# Mutating an antibody Fv against SP70585_0254

This site on UPF0473 protein SP70585_0254, from Streptococcus pneumoniae, posed a mixed chemical problem. Its strands, helices and loops placed hydrophobic side chains, which favor burial, right beside carboxylates, which are costly to take out of water.

Target sequence: MSHDHNHDHEERELITLVDEQGNETLFEILLTIDGKEEFGKNYVLLVPVNAEEDEDGQVEIQAYSFIENEDGTEGELQPIPEDSEDEWNMIEEVFNSFMEE

Starting Fv: VH: QVQLQQSGPRLVRPSQTLSLTCAISGDSVTNSGFSWSWIRQSPSRGLEWLGRTLYVVAWINDYAVSVKSRITVNPDTSRNQFTLQLNSVTPEDTALYYCARFPRRSHRRDDNNEDYWGQGTLVTVSS VL: QSALTQPASVSGSPGQSITISCTGTSSDDISRNYVNWYQQHPDKAPKVLLYEDSKRASGVSSRFSGSKSGNTASLTISGLQAEDQADYHCSSRGYNNKMVFGGGTKLTVL

This is the structural model for those sequences.
């Protein structure tokens, strides 16, 4: 796509994740968190494209961590340990602040 | 009061990295009431928001989709500044570049509804 | 293409009122997002005039007013003066809270 007089809008940032059974789910990237100083890694928050809202209008999000490769590219997404309370508390606070915007 | 002072080269060759710096006085880049943005302006595209960094318990980097693959906006708390890096530039990246401080919507008050913009840097990408 | 559509130019005579429109798209729909308005004189950075659709920034004359109906926001300048000659930009929150601008409107005071 080329538009030398256009500016970017409406293009979704999408990523496909594959589970252990080989099922593919399409996600939209919501935001990225720079946690390098405090946690030594970065984070990405994802929303499933076909996400179902619950009765309160909320959707479930997923979060993953990653570390940049030496060449500056983004490394593979890694699960965040469920017992990493400091990471999950930070993620929840960032997400809630972002949703208030 | 709050001032944003820009610095950086005005001529960049195609395929190189455009790097600009915005130094802040009168406020801190860690002030969670505000976000720190780069915007550019050209006759063909008008004003175009490129991205921002802001601190909420952690740093958030948020980039326009059109440049996300090439852009990095970094805060530097020790120097109280933030930078723009735009990789792999082409002549279409020629523009007047601004840094700006925007109040976050949830922190707006009568005394913080003003934007502060740098003086602008005209960057030409040419052979 | 700008995310928000503005007329390229408008003109008026001193003392008249003029209105500048700003219309969103399906992906940058402004009916549920606040619109800000900026004034930009030559060789200067933009300056916020209105925020949250219609609230005037500190020090902005009451000659500047804003409104929004559906997916179209409007800036009205009454009692047009020579110093109002400038570029005017609307902005809002687009996809995923990313900031977007209109294409800008050049106001000429004749």
């Amino acid at each position: 796509m080329s538009h030398d007089h256009n500016h970017d809008h409406e293009e979704r940032e999408l990523i496909t994740l594959v589970d252990e059974q080989g099922n593919e789910t399409l996600f939209e990237i919501l935001l990225t968190i720079d946690g390098k100083e405090e946690f030594g890694k970065n984070y990405v928050l994802l929303v499933p494209v076909n996400a179902e809202e619950d009765e309160d209008g909320q959707v479930e999000i997923q979060a993953y961590s990653f570390i940049e490769n030496e060449d500056g590219t983004e490394g593979e997404l890694q699960p965040i340990p469920e017992d990493s309370e400091d990471e999950w508390n930070m993620i929840e606070e960032v997400f809630n602040s972002f949703m208030e915007e | 009061q709050v001032q944003l002072q820009q610095s950086g080269p005005r001529l960049v060759r195609p395929s190189q990295t455009l790097s600009l710096t915005c130094a802040i006085s009168g406020d801190s880049v860690t002030n969670s009431g505000f976000s720190w943005s780069w915007i550019r302006q050209s006759p063909s595209r008008g004003l175009e928001w490129l991205g921002r960094t802001l601190y909420v318990v952690a740093w958030i980097n948020d980039y326009a989709v059109s440049v996300k693959s090439r852009i990095t906006v970094n805060p530097d708390t020790s120097r109280n500044q933030f930078t723009l890096q735009l990789n792999s530039v082409t002549p279409e990246d020629t523009a007047l570049y601004y840094c700006a401080r925007f109040p976050r919507r949830s922190h707006r008050r009568d005394d913080n509804n003003e934007d502060y913009w740098g003086q602008g840097t005209l960057v030409t990408v040419s052979s | 293409q700008s995310a928000l559509t503005q007329p390229a130019s408008v003109s008026g005579s001193p003392g008249q009122s003029i209105t500048i429109s700003c219309t969103g798209t399906s992906s940058d729909d402004i009916s549920r997002n606040y619109v800000n308005w900026y004034q930009q004189h030559p060789d200067k950075a933009p300056k916020v005039l209105l925020y949250e659709d219609s609230k005037r920034a500190s020090g902005v004359s009451s000659r500047f007013s804003g409104s929004k109906s559906g997916n179209t926001a409007s800036l009205t300048i009454s009692g047009l003066q020579a110093e109002d000659q400038a570029d005017y930009h609307c902005s809002s929150r687009g996809y995923n809270n990313k900031m977007v601008f209109g294409g800008g409107t050049k106001l000429t005071v004749l």

All structures and outcomes here were computed, and no binding was measured. Binder residues carry the prefix H: (heavy chain) or L: (light chain), and target residues carry none. Numbering is sequential along each chain and follows no antibody scheme. Each mutant was made from the current lead, initially the starting Fv, and its mutations were kept only where stated.

## H:Ala58 to Ile

H:Ala58, in CDR-H2, rested against Met90 on a target helix. With Ile there, the binder was predicted to be on par with the current lead. The larger side chain also reached Ile33, Asp34, Gly35, Glu38 and Phe39 in a shifted pose. The contacts did not explain why this brought no gain.

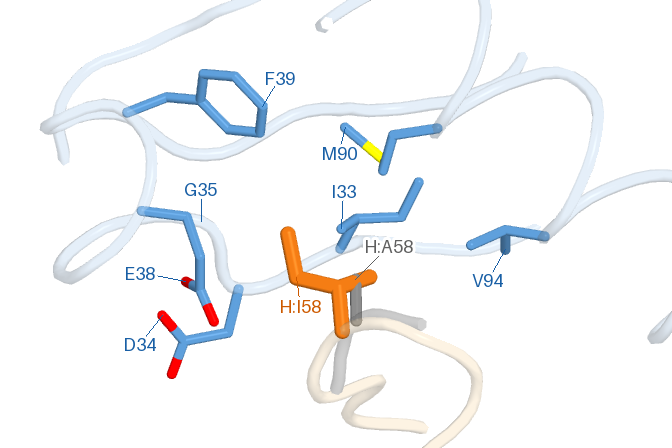
H:Ala58 to Ile near Ile33, Phe39 and Met90, with the old side chain gray, the new one orange and target residues blue. Dashes in these pictures mark polar contacts in a single prediction; the text follows the consensus of the predictions, so the two can differ.

## L:Asp28 to Asn

L:Asp28, in CDR-L1, had no consistent contact with the target. The Asn mutant was modelled as binding about as tightly as the current lead. Asn found no partner either, and the pose shifted, gaining bonds to Glu100 and Glu101 while losing those to Glu13 and Glu28.

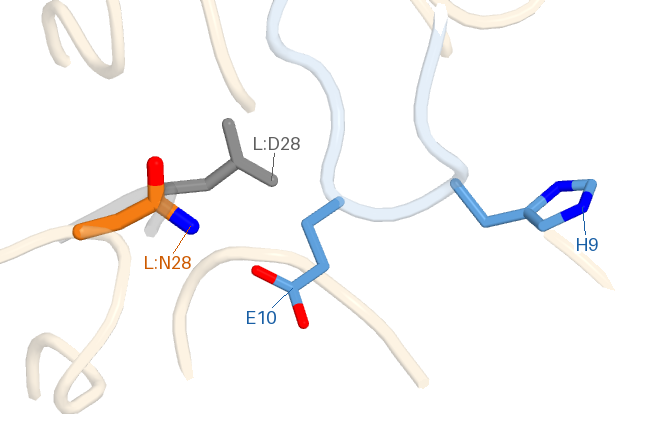
L:Asp28 to Asn, with target His9 and Glu10.

## H:Asn61 to Gln, L:Asp28 to Glu and L:Asn96 to Ile

H:Asn61 grazed Thr32 and Asp34, L:Asp28 was unengaged, and L:Asn96 in CDR-L3 lay against Leu30 and hydrogen-bonded to its backbone. With these mutations, the predicted association seemed to deteriorate. H:Gln61 paired backbones with Thr32, L:Ile96 touched Leu30 and Val47, and L:Glu28 stayed free. The pose moved and the H:Lys68 salt bridge to Glu13 broke, but no single mutation could be blamed.

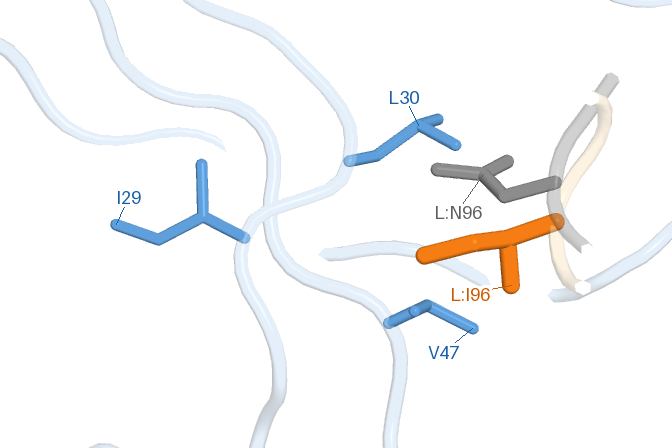
L:Asn96 to Ile near Ile29, Leu30 and Val47, with the old binder laid onto the new pose.

## L:Tyr95 to Arg and L:Asn97 to Arg

L:Tyr95 lay against Arg12 and Glu28 and hydrogen-bonded to Glu28 and the Glu13 backbone, while L:Asn97 touched Phe98. Our model estimated that the pair left binding about unchanged. L:Arg95 formed a salt bridge with Glu28, and L:Arg97 reached Phe98 and Glu101. Repulsion between L:Arg95 and Arg12, or the hydrogen bond to Leu30 lost as the pose shifted, may have offset these gains.

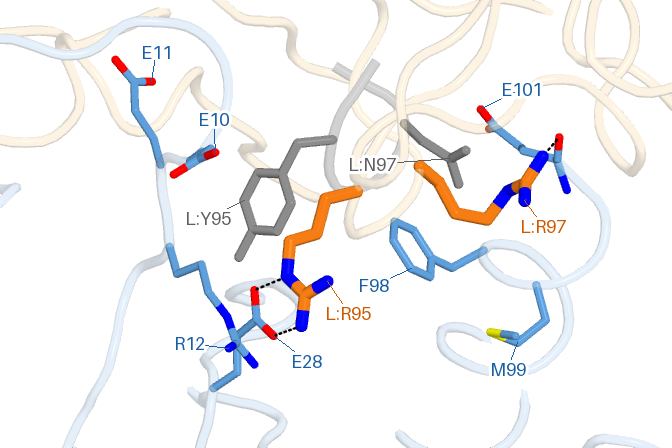
L:Tyr95 to Arg and L:Asn97 to Arg, with Arg12, Glu28, Phe98 and Glu101.

## L:Asn97 to Arg

L:Asn97 touched only Phe98. In terms of predicted binding, Arg made the binder slightly superior, and this mutant became the current lead. The longer side chain lay along Phe98, Met99 and Glu101, and its charge probably suited the acidic C-terminus.

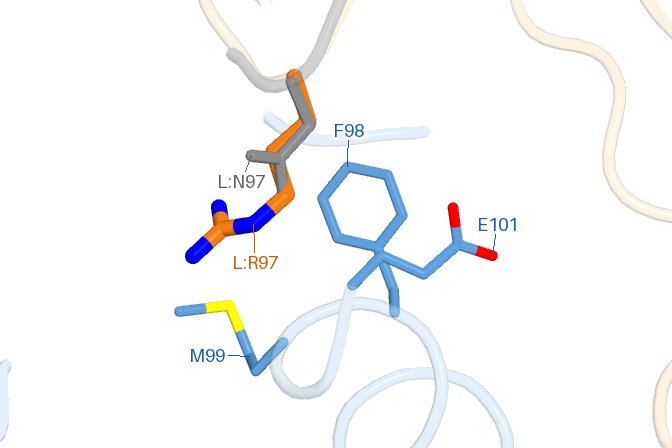
L:Asn97 to Arg beside Phe98, Met99 and Glu101.

## H:Arg104 to Asn and H:Arg105 to Thr

In CDR-H3, H:Arg104 hydrogen-bonded to Ser97 and formed a salt bridge with Glu101, whose backbone accepted a hydrogen bond from H:Arg105. The mutant was computed to be a looser binder than the current lead. Both replacements still touched Glu101 but made none of those bonds, suggesting that this acidic patch favored long, positive side chains.

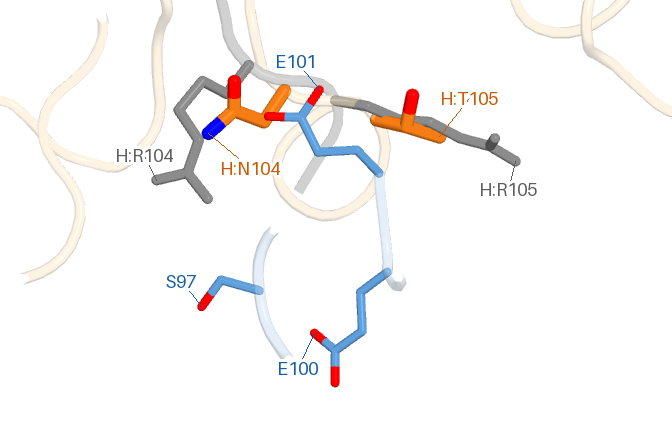
H:Arg104 to Asn and H:Arg105 to Thr, with Ser97, Glu100 and Glu101.

## H:Ala58 to Met and L:Asn96 to Gly

H:Ala58 touched Met90, and L:Asn96 hydrogen-bonded to the backbone of Ile29 and Leu30. With both replaced, the modelled association seemed to weaken. In a shifted pose, H:Met58 contacted Ile33, Glu38, Met90 and Val94, while L:Gly96 made only a backbone hydrogen bond to Glu28. Glycine may have cost packing and loop rigidity, although neither mutation was tested alone.

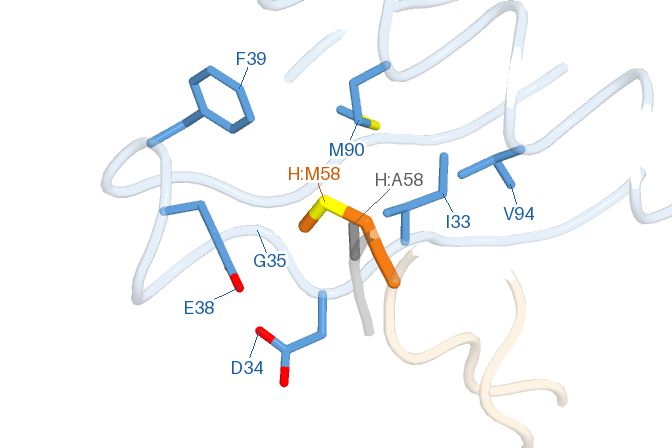
H:Ala58 to Met near Ile33, Glu38, Met90 and Val94.

## H:Val56 to Ile, H:Ala58 to Ile and L:Asn96 to Leu

H:Val56 touched Ser97, H:Ala58 touched Met90, and L:Asn96 bonded to the Ile29 and Leu30 backbone. Our model estimated that the mutations greatly boosted binding, and all three entered the current lead.

The pose shifted, with H:Ile56 adding Val94 and H:Ile58 settling among Ile33, Asp34, Gly35, Glu38, Phe39 and Met90. L:Leu96 exchanged the hydrogen bonds for packing against Glu28 and Val47. Burial of more nonpolar surface by both chains was the likely reason. H:Ile58 alone had not helped earlier, so the credit belonged to the combination.

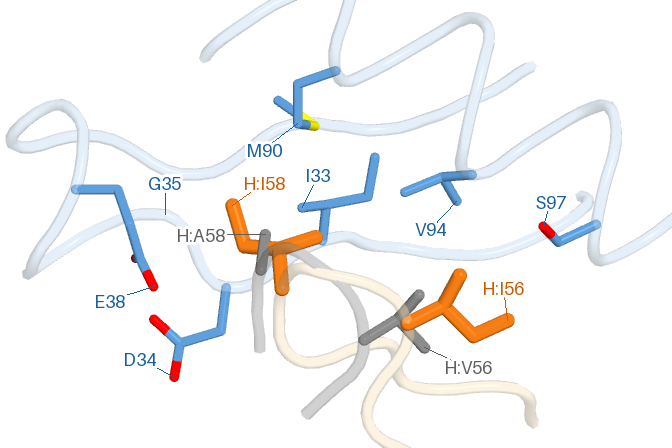
H:Ala58 to Ile and H:Val56 to Ile, with Ile33, Met90, Val94 and Ser97.

## L:Arg97 to Asn

L:Arg97 lay on Phe98 and Met99 and bonded to the backbone of Met99 and Glu101. Restoring Asn left predicted binding on par with the current lead, so Arg stayed. Asn still touched Phe98 and bonded to its backbone, while new CDR-H3 hydrogen bonds to Glu100 and Glu101 may have compensated for its shorter reach.

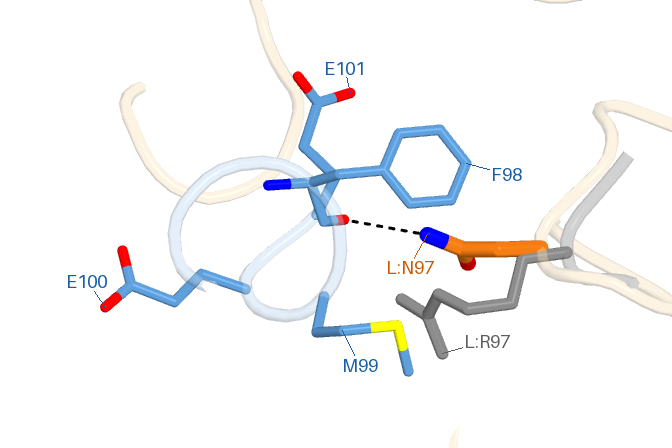
L:Arg97 to Asn beside Phe98, Met99, Glu100 and Glu101.

## H:Ile58 to Ala, L:Leu96 to Asn and L:Arg97 to Asn

H:Ile58 sat between Ile33, Phe39 and Met90, L:Leu96 against Glu28 and Val47, and L:Arg97 along the C-terminus. The triple mutant was predicted to be a far looser binder than the current lead. It could not be placed reliably on the target, so no contacts could be read. It retained H:Ile56, which was evidently not enough by itself.

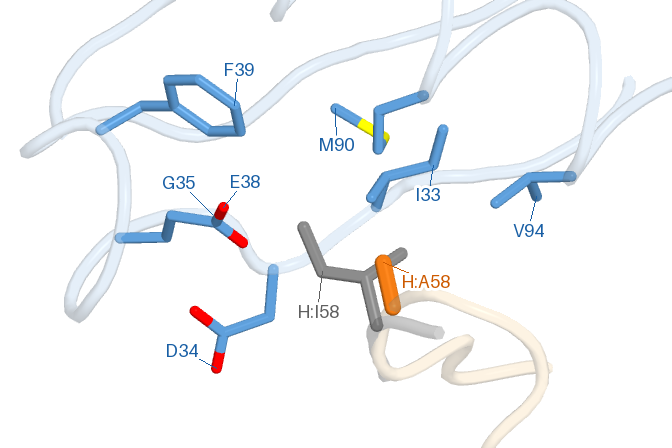
H:Ile58 to Ala, with Ile33, Phe39, Met90 and Val94.

## H:Ile58 to Ala

H:Ile58 touched Ile33 through Gly35, Glu38, Phe39 and Met90. With Ala as the only change, the computed association seemed to deteriorate. Ala merely brushed Ile33 and Asp34, and L:Arg97 lost Phe98. In this background, the bulk of Ile probably helped seat CDR-H2.

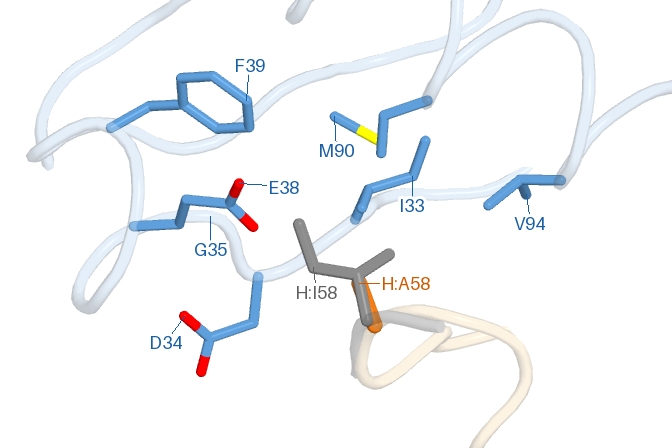
H:Ile58 to Ala near Ile33, Asp34, Phe39 and Met90.

## L:Arg32 to Lys

L:Arg32, in CDR-L1, formed a salt bridge with Glu53. Our model estimated that Lys did not appreciably change binding. It hydrogen-bonded to the Glu55 backbone instead, apparently an even trade that preserved the positive charge.

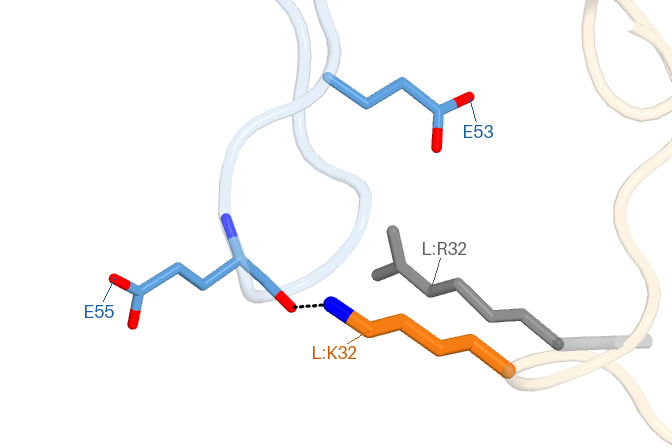
L:Arg32 to Lys, with Glu53 and Glu55.

## L:Tyr95 to Arg and L:Met99 to Trp

L:Tyr95 touched and hydrogen-bonded to Glu28, whereas L:Met99 had no lasting target contact. In terms of predicted binding, the mutant was superior, and it became the current lead.

L:Arg95 formed salt bridges with Glu10 and Glu28, perhaps outweighing its closeness to Arg12. L:Trp99 made no stable contact but could have acted indirectly on CDR-L3. The two effects were not separated, and L:Arg95 had earlier been part of a neutral pair.

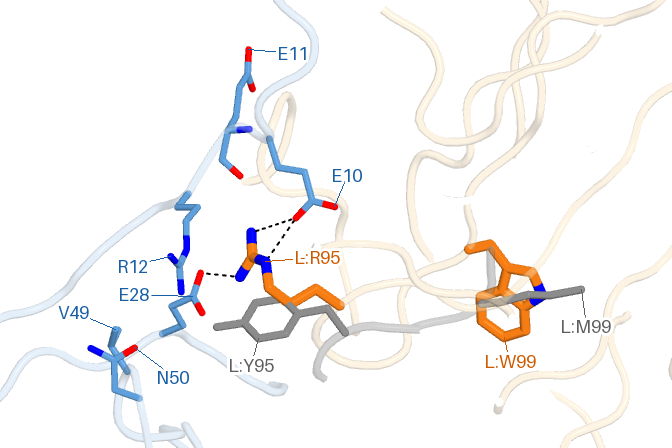
L:Tyr95 to Arg and L:Met99 to Trp, with Glu10, Arg12 and Glu28.

## H:Asp110 to Leu, H:Asn113 to Val and L:Ala57 to Pro

None of these residues, in CDR-H3 and CDR-L2, engaged the target consistently. The mutant was modelled as binding about as tightly as the current lead. The replacements were equally unengaged, which probably explained the tolerance despite some reshuffled contacts elsewhere.

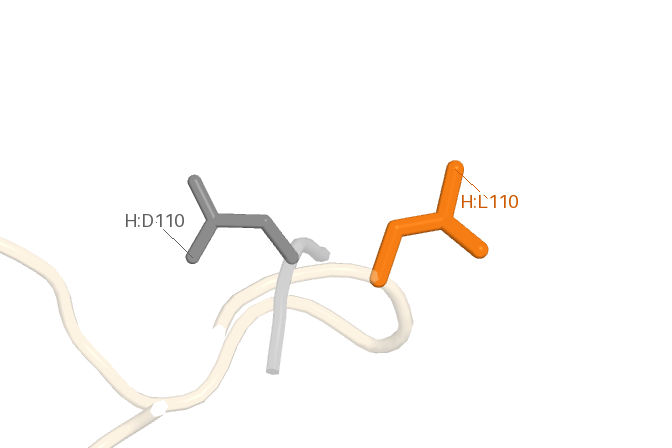
H:Asp110 to Leu, with no target residue close enough to draw.

## H:Asp110 to Leu

H:Asp110 had no regular partner on the target. With Leu alone, the predicted association seemed to hold. Leu found no partner either, so removing a negative charge this far from the acidic surface apparently offered little.

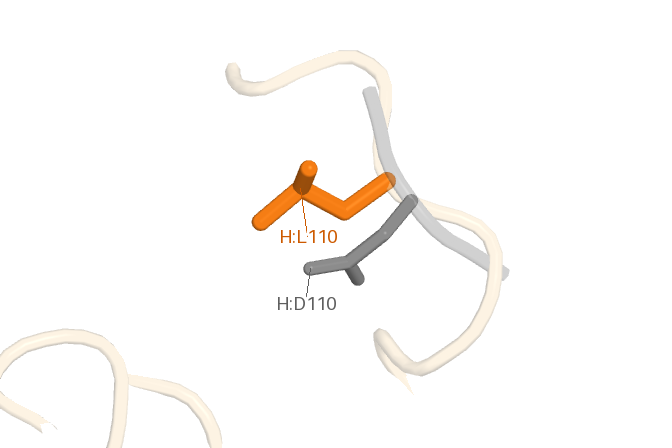
H:Asp110 to Leu, with no target residue in drawing range.

## H:Ile58 to Ala alongside L:Arg95 and L:Trp99

H:Ile58 still occupied its niche among Ile33, Phe39 and Met90. Our model estimated that Ala left binding about unchanged this time, and Ile was retained. Ala only skimmed Ile33, Asp34 and Met90. The newer light-chain residues may have reduced the reliance on Ile, but the contacts did not show how.

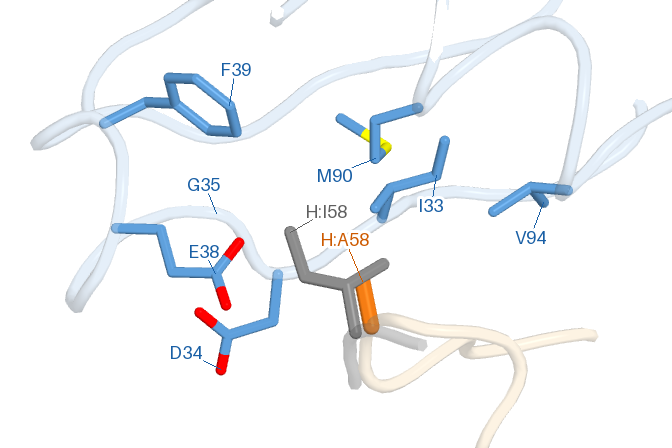
H:Ile58 to Ala, with Ile33, Asp34, Glu38 and Met90.

## H:Asp110 to Leu and H:Asn113 to Val

Neither CDR-H3 residue held a persistent target contact. The double mutant was expected to bind on par with the current lead. Leu and Val also stayed off the interface, presumably with no target surface to bury.

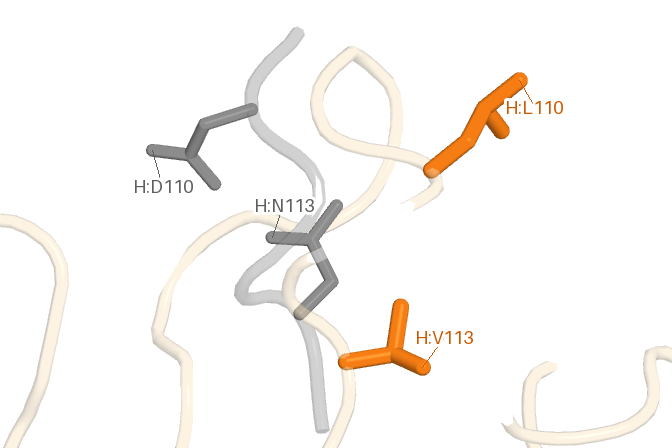
H:Asp110 to Leu and H:Asn113 to Val, with the old binder laid onto the new pose and no target residue near enough to draw.

## H:Asp111 to Gly and L:Asp28 to Asn

H:Asp111 was unengaged, while L:Asp28 now lay near the like charge of Glu10. The mutant was computed to be about as tight a binder as the current lead. Neither new residue made a stable contact. Any relief of repulsion may have been cancelled by loss of the salt bridge between L:Arg95 and Glu10.

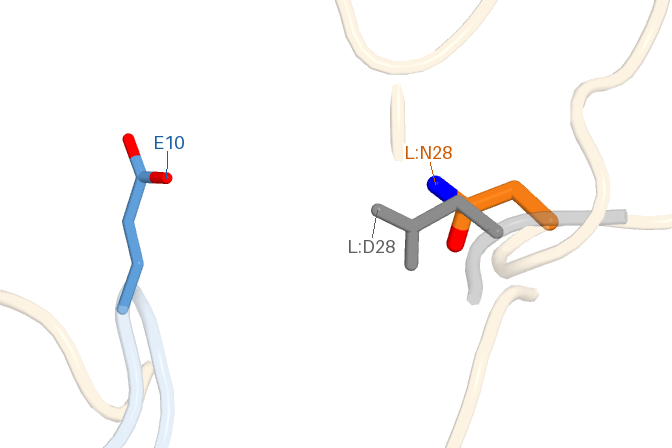
L:Asp28 to Asn, with target Glu10.

## H:Asn61 to Tyr

H:Asn61 made a backbone-to-backbone hydrogen bond with Thr32. With Tyr, the predicted association seemed to deteriorate. Tyr kept that bond and added contact with Asp34, but H:Lys68 lost its packing against Glu13, H:Arg105 its bond to Ser97, and L:Arg95 its bridge to Glu10. The ring may have disturbed the wider fit, as the local contacts offered no explanation.

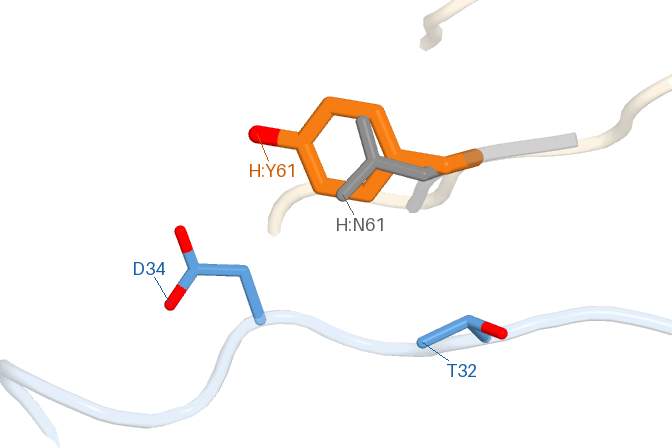
H:Asn61 to Tyr beside Thr32 and Asp34.

## The final design and what the target favored

The best design carried H:Val56 to Ile, H:Ala58 to Ile, L:Tyr95 to Arg, L:Asn96 to Leu, L:Asn97 to Arg and L:Met99 to Trp. It was predicted to bind far better than the starting Fv, with a confidently modelled interface.

Final Fv: VH: QVQLQQSGPRLVRPSQTLSLTCAISGDSVTNSGFSWSWIRQSPSRGLEWLGRTLYIVIWINDYAVSVKSRITVNPDTSRNQFTLQLNSVTPEDTALYYCARFPRRSHRRDDNNEDYWGQGTLVTVSS VL: QSALTQPASVSGSPGQSITISCTGTSSDDISRNYVNWYQQHPDKAPKVLLYEDSKRASGVSSRFSGSKSGNTASLTISGLQAEDQADYHCSSRGRLRKWVFGGGTKLTVL

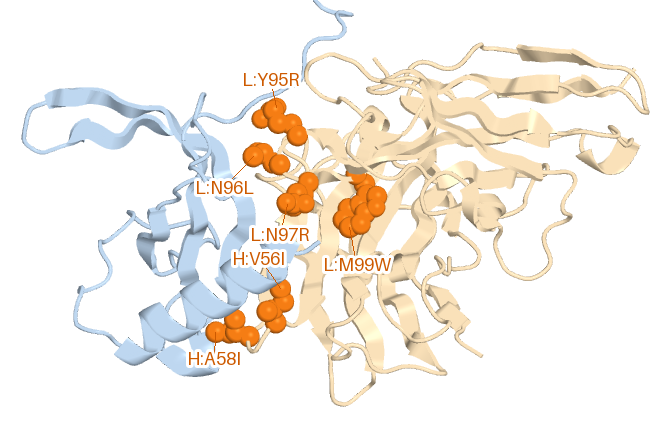
The final complex, with the target pale blue, the binder pale orange and side chains that differ from the start as orange spheres.

The predictions favored a hydrophobic center flanked by positive charge. In CDR-H2, H:Ile56, H:Ile58 and H:Ile60 covered the patch formed by Leu31, Ile33, Phe39, Met90 and Val94, while H:Trp59 and H:Asn61 paired backbones with Asp34 and Thr32. L:Leu96 added packing against Val47. Larger aliphatic side chains at H:56, H:58 and L:96 paid off as a set, and the value of H:Ile58 depended on the background.

At the acidic edges, the predictions favored arginine. H:Arg52, H:Arg104, H:Arg105 and L:Arg93 formed salt bridges with Glu100 or Glu101, and L:Arg97 added at most a slight benefit nearby. L:Arg95, which helped together with L:Trp99, bridged Glu10 and Glu28.

The predictions argued against removing H:Arg104 and H:Arg105 together, placing Tyr at H:61, and above all reverting H:58, L:96 and L:97 at once. Gly and Ile at L:96 appeared only in mutants predicted to bind more weakly, though never alone. Mutations confined to positions away from the interface brought no predicted gain.